The target was a bacterial DUF4160 domain-containing protein.

Target sequence: MPQVFKIGSYWVYFWANENEPLEPIHVHVAQGAPSANATKIWITRAGKCYLSNNNSQIPPRVLRNIMAIIEARSAEVVAKWTSFFGEAHYFC

Starting nanobody, numbered sequentially along the chain: QLQLVESGGGLVQAGGSLRLSCTASGSTSSMGWFRQGPGKEREFVAYILIFIGLTLYADSVKGRFTISRDNAKNTLYLQMNSLKSEDTAVYYCAAVGSGSNYRFVWGKGTRVTVSS

The two are predicted to dock like this:
Amino acid sequence: MPQVFKIGSYWVYFWANENEPLEPIHVHVAQGAPSANATKIWITRAGKCYLSNNNSQIPPRVLRNIMAIIEARSAEVVAKWTSFFGEAHYFC
Amino acid sequence: QLQLVESGGGLVQAGGSLRLSCTASGSTSSMGWFRQGPGKEREFVAYILIFIGLTLYADSVKGRFTISRDNAKNTLYLQMNSLKSEDTAVYYCAAVGSGSNYRFVWGKGTRVTVSS
């Protein structure tokens, strides 16, 4: 599981097995251990965040700030994803 | 509309210290610092989530930089110690306002030059 960076107790990461078939570039956000119910955020072609779901129920105020940080750091996400999978496709 | 004004940049010798300030014109839920060095992309430096008191640092500055905030003055600080030439950059303040929009508002930046 590639970890991109950490925001306090929240990990920003993606699963290593996203390439059968390769999903559009995204990250999961989870507090503590990785979870099937982690919050999922698409990274758009413009480097913005598009919330897929908040299944882990991160409080809205926290989530808003996490998404702002991820957007400001989206180049790190793209670089790590592309390094790992060789390419990136975008949901939007 | 939220506005951010940075100050405190300048020329400093390697190993020296500077303190940057950023004053916000309105309420913020989080504030932080990013920097852009010559020929480089903007990178994360330090951030504070005000409502839970959480501070974040880039690995490259951890132990050398300290982020803090004076709530009464609505001012964010970055104390930069043990400065290195690679810390040379324009430092930008960024903030998320208290409203529903999660997009950063950015300051104009303040230049820090670290000479050997």

All structures and effects on binding described here were computed, and none was tested experimentally.

The first trial, V to E at position 96 of the binder, appeared to impair predicted binding severely. V96 had only grazed the target's helical residues N65 and A68, and the variant could not be placed reliably on the target. A charged group may have been costly to shield from water there. The starting design remained the parent, the best design so far and the basis for the next substitution.

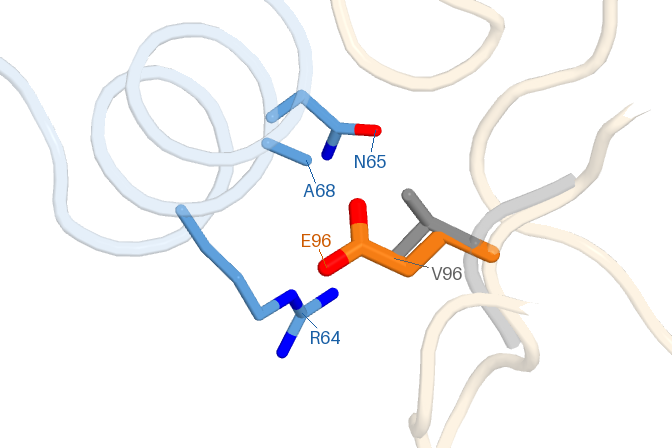
V to E at position 96, overlaid on the parent's pose, with the old side chain gray, the new one orange and target residues R64, N65 and A68 blue. Only one of the repeated predictions is pictured each time, with dashes for its possible hydrogen bonds; the text follows the consensus of the predictions, so the two can differ.

With L to E at position 49, the modeled interaction suffered greatly. The leucine had rested against the target's N65, whereas the glutamate variant had no dependable binding geometry. The site probably suited a nonpolar side chain better than a charged one, and L49 stayed.

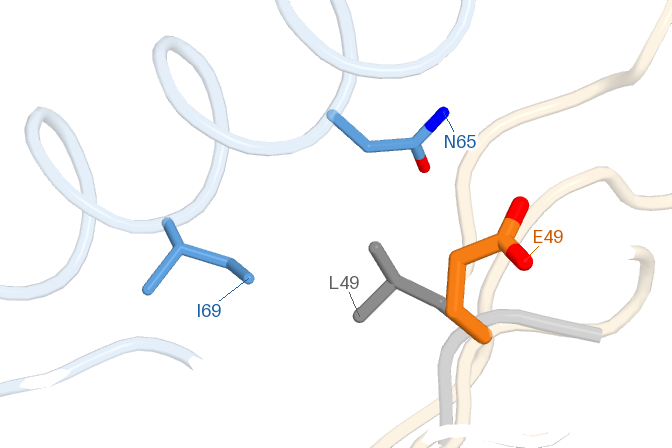
L to E at position 49, overlaid on the parent's pose, with target residues N65 and I69.

As for S to A at position 98, predicted binding was essentially unaffected. Both residues merely brushed the target's R64, suggesting that the serine hydroxyl contributed little. The substitution was not carried forward.

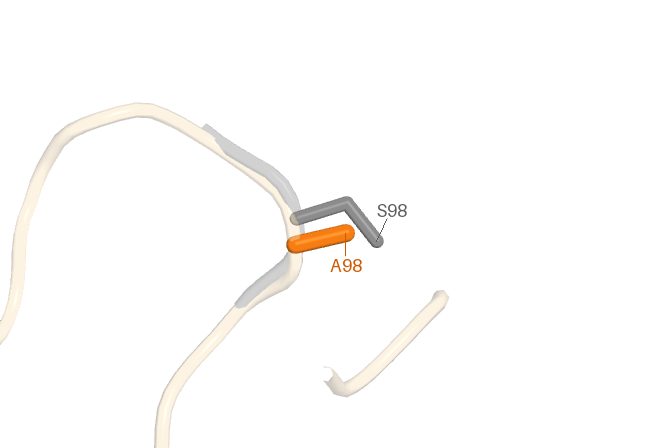
S to A at position 98, with no target residue near enough to draw.

Given V to Y at position 96, the binder's hold was predicted to loosen sharply. Valine's light touch on the target's N65 and A68 gave way to an uncertain placement of the whole binder. Since glutamate had also fared badly, the position may have lacked room for a larger or more polar group. Valine was retained.

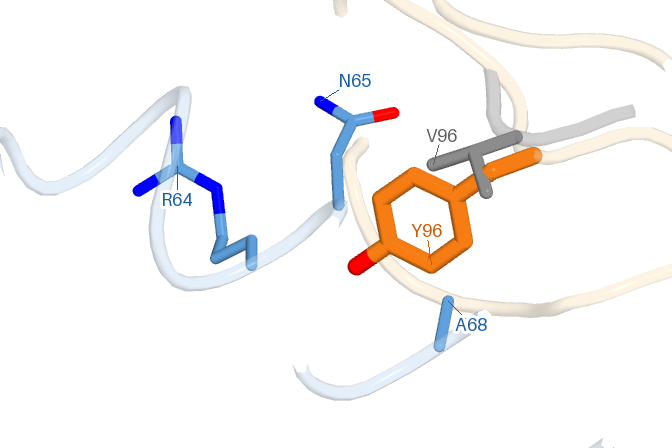
V to Y at position 96, with target residues R64, N65 and A68.

With R to Y at position 103, the binder was expected to bind less tightly. R103 had lain against the target's K48 and E71, forming a salt bridge with the glutamate despite the lysine's nearby positive charge. The variant yielded no trustworthy complex, but neutral tyrosine could not have preserved that charge pairing, a plausible reason for the decline. The parent stood.

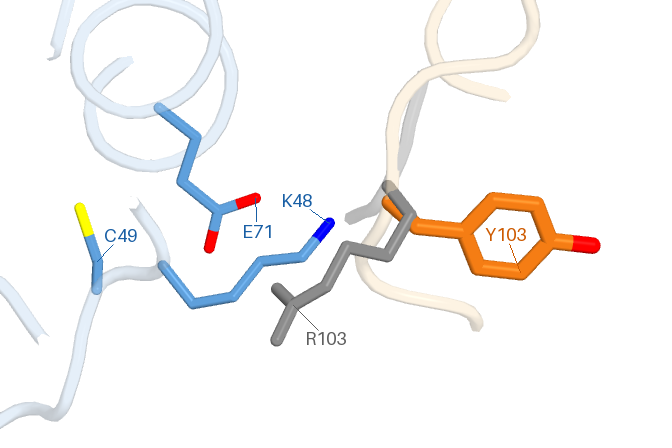
R to Y at position 103, with target residues K48, C49 and E71.

For Y to S at position 102, the computed verdict was strongly unfavorable. Y102 had nestled against R64, M67, A68 and E71 of the target and made hydrogen bonds to E71 and the backbone of C49. Serine was presumably too small to cover this helical surface, and no convincing arrangement of the pair emerged. Tyrosine was kept.

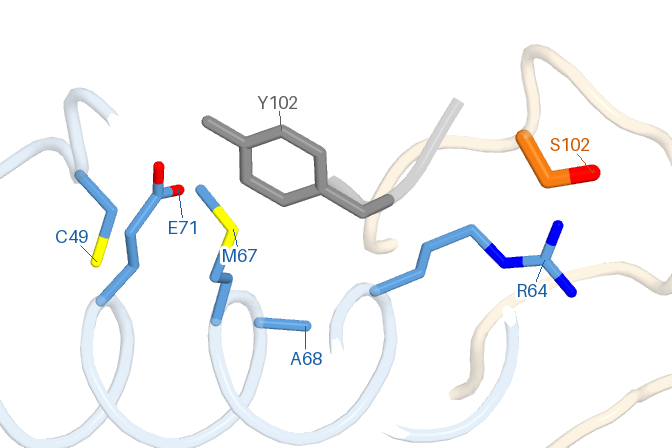
Y to S at position 102, overlaid on the parent's pose, with target residues C49, R64, M67, A68 and E71.

Y to F at position 102 appeared to have no appreciable effect on predicted binding. Phenylalanine gave up both hydrogen bonds but preserved the packing against the target's R64, M67, A68 and E71. Read alongside the serine trial, this implied that the ring mattered much more than its hydroxyl. Interfacial hydrogen bonds often bring little net gain because they replace bonds to water. The parent was unchanged.

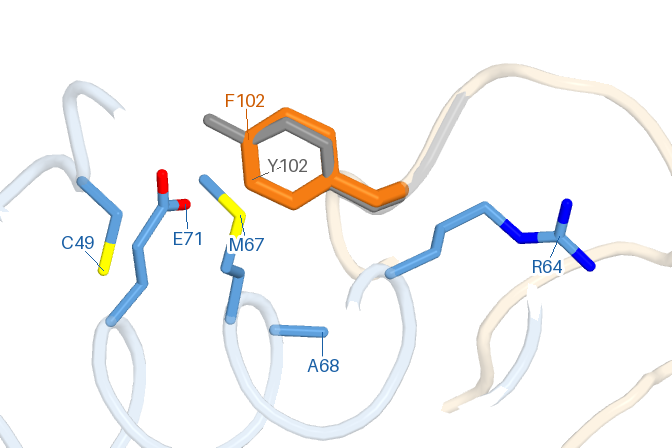
Y to F at position 102, with target residues C49, R64, M67, A68 and E71.

After R to N at position 103, the interaction was predicted to suffer heavily. The variant's position on the target was unresolved. Short, neutral asparagine could not reproduce arginine's salt bridge to the target's E71, and may also have lacked the reach to pack against E71 and K48, which would fit its faring worse than tyrosine. R103 stayed.

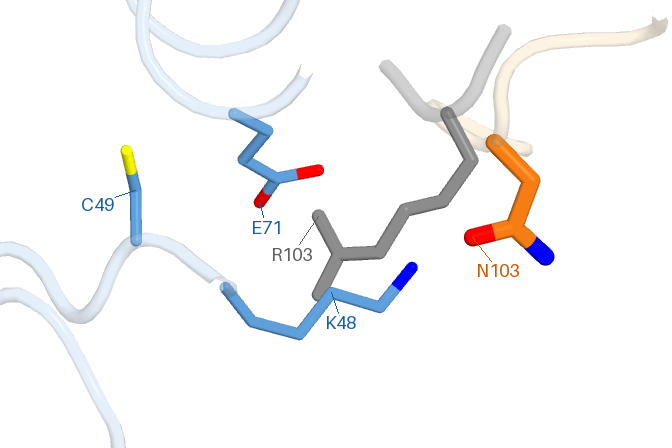
R to N at position 103, with target residues K48, C49 and E71.

In the case of F to H at position 104, computed binding deteriorated greatly. F104 had covered the target's A68 and A72, whose methyl groups offered a nonpolar patch, while the variant gave no credible bound structure. Histidine's polar ring was probably a poor match for that patch, and the substitution was dropped.

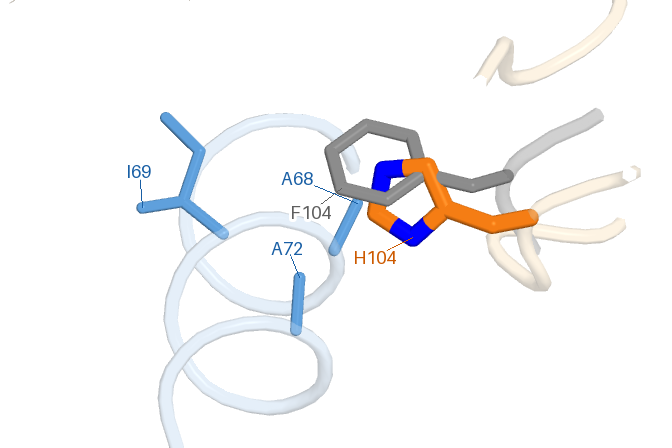
F to H at position 104, with target residues A68, I69 and A72.

Once L to S at position 49 was present, the modeled hold loosened drastically. Leucine had leaned on the target's N65, but the serine variant could not be positioned with any certainty. A small neutral residue had now fared as poorly as a charged one, pointing to a need for hydrophobic bulk. The parent kept its leucine.

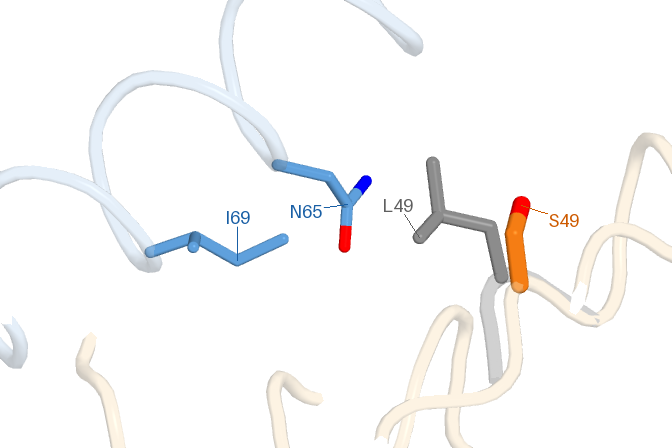
L to S at position 49, overlaid on the parent's pose, with target residues N65 and I69.

With I to L at position 52, the binder was expected to bind more tightly. Isoleucine had made no consistent contact with the target, and leucine only skimmed its V62. Meanwhile, the binder's L49 lost its packing against the target's N65. These contacts did not explain the gain. The L52 variant became the parent.

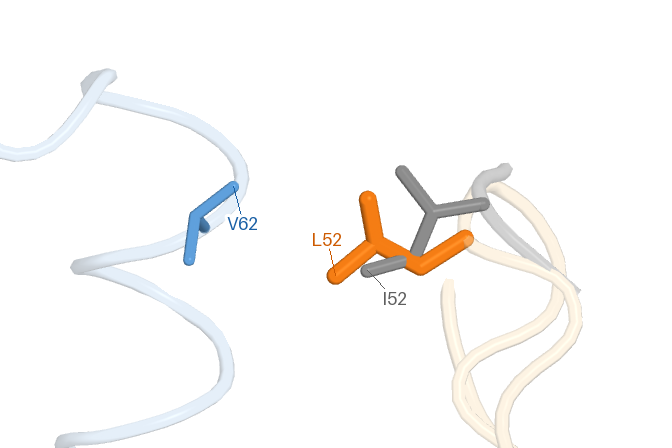
I to L at position 52, with target residue V62.

For S to D at position 29, the predicted verdict was strongly favorable. Serine had offered a hydrogen bond to the target's N65. Aspartate kept such a bond, packed against the target's R61 and formed salt bridges with both R61 and R64. These arginines lay about a helical turn apart, and the gain probably came from placing a negative charge within reach of both. D29 joined L52 in the new parent.

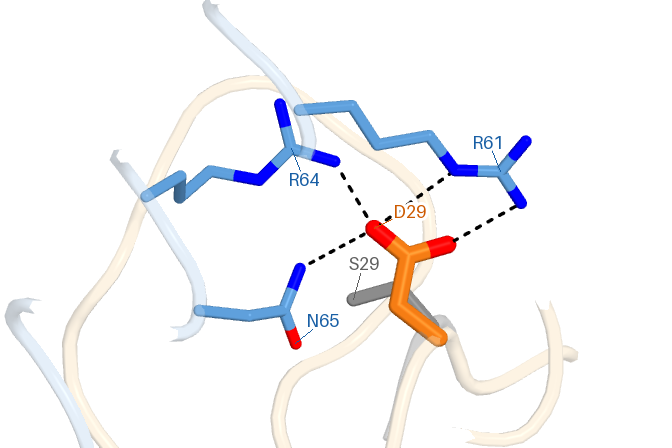
S to D at position 29, with target residues R61, R64 and N65.

F to M at position 104 appeared to improve modeled binding. In the parent, phenylalanine had contacted the target's A68, I69 and A72, whereas methionine lay against just the alanines. Its flexible, nonpolar chain may have fitted the patch more comfortably than a rigid ring, without bringing histidine's polarity. M104 was carried forward with D29 and L52.

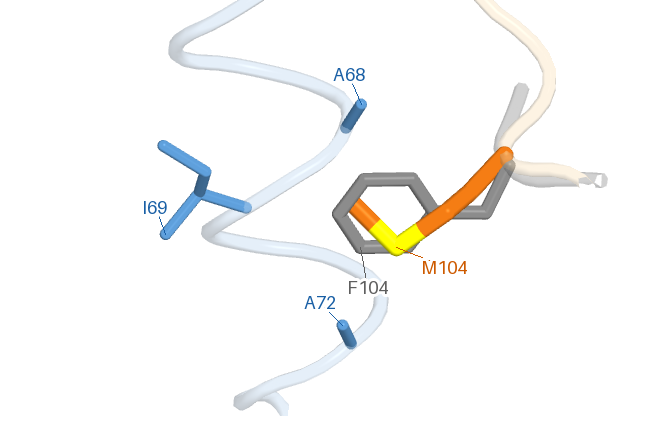
F to M at position 104, with target residues A68, I69 and A72.

After N to S at position 101, the computed interaction was much the same. Either residue made only glancing contact with the target's R64, so there was apparently little to gain or lose. The parent retained N101.

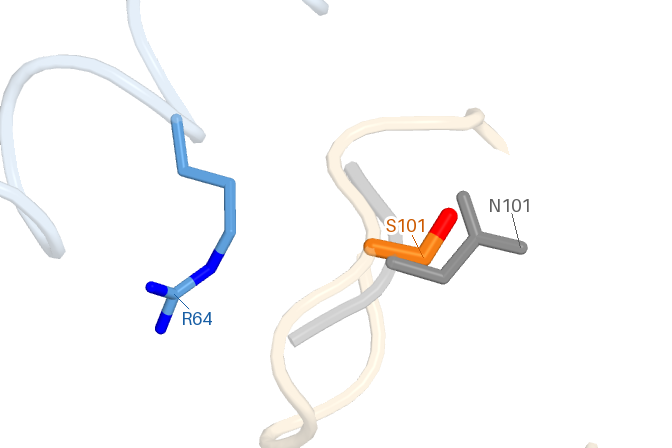
N to S at position 101, with target residue R64.

As for L to W at position 56, predicted binding scarcely changed. Leucine had packed against the target's I7. Tryptophan did so too, while reaching G8 and I69 and making a hydrogen bond to the backbone of K6. Elsewhere, the binder's R42 gained a hydrogen bond to the backbone of target A72, and its L49 shifted from target I69 to N65. However, the binder's F51 and L54 lost their packing against target N65 and I7, respectively. Gains and losses may have canceled, and L56 stayed.

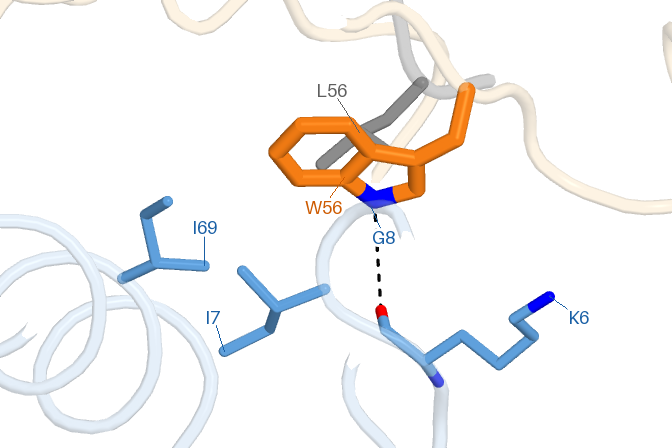
L to W at position 56, with target residues K6, I7, G8 and I69.

Given S to D at position 98, the binder's grip was predicted to hold about steady. Aspartate, like serine, remained at the fringe of the target's R64 and formed no salt bridge. The contrast with position 29 suggested that a negative charge had to be well placed to help. The substitution was not adopted.

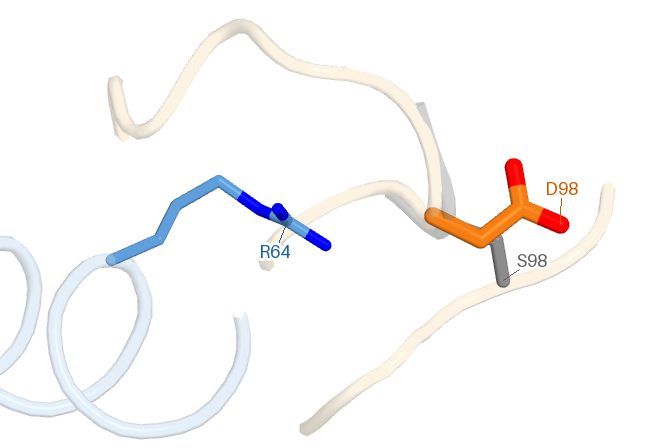
S to D at position 98, with target residue R64.

The best design overall combined S to D at position 29, I to L at position 52 and F to M at position 104. Its interface was modeled with confidence, and its predicted binding was far better than that of the starting nanobody.

Its sequence: QLQLVESGGGLVQAGGSLRLSCTASGSTDSMGWFRQGPGKEREFVAYILIFLGLTLYADSVKGRFTISRDNAKNTLYLQMNSLKSEDTAVYYCAAVGSGSNYRMVWGKGTRVTVSS

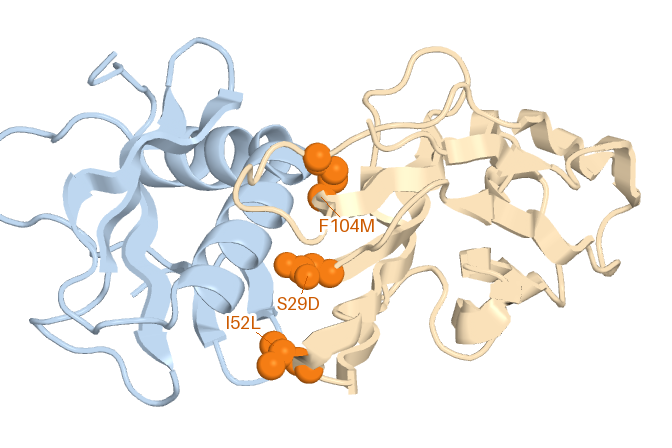
The whole final complex, with the target pale blue, the binder pale orange and the side chains that differ from the start shown as orange spheres.

The predictions favored a binder that matched the target's helical surface from R61 to R73 with charge at one end and nonpolar packing along its length. At the basic end, this meant an acidic side chain at binder position 29, paired with target R61 and R64. Hydrogen bonds from the binder's D29 and S30 to target N65, and from its G97 and G99 backbone to target R64, accompanied that pairing.

For packing, they favored an aromatic ring at position 102, with the hydroxyl optional, and a nonpolar residue at 104 over the target's A68 and A72, methionine being the best tried. Compact valine was preferred at 96 and leucine at both 49 and 52, with L49 ending up against target I69. Arginine was the best residue tried at 103, although its salt bridge was not among the final contacts. The binder's F34, F44, Y47, F51 and W106 also lined the helical surface, and L54 and L56 covered the target's I7, but of these only L56 was varied.

The predictions argued against glutamate or tyrosine at 96, polar replacements at 49 and 104, and removal of the ring at 102. They offered no clear reward for the substitutions at peripheral positions 98 and 101, or for extra bulk at 56 that gained some contacts while giving up others.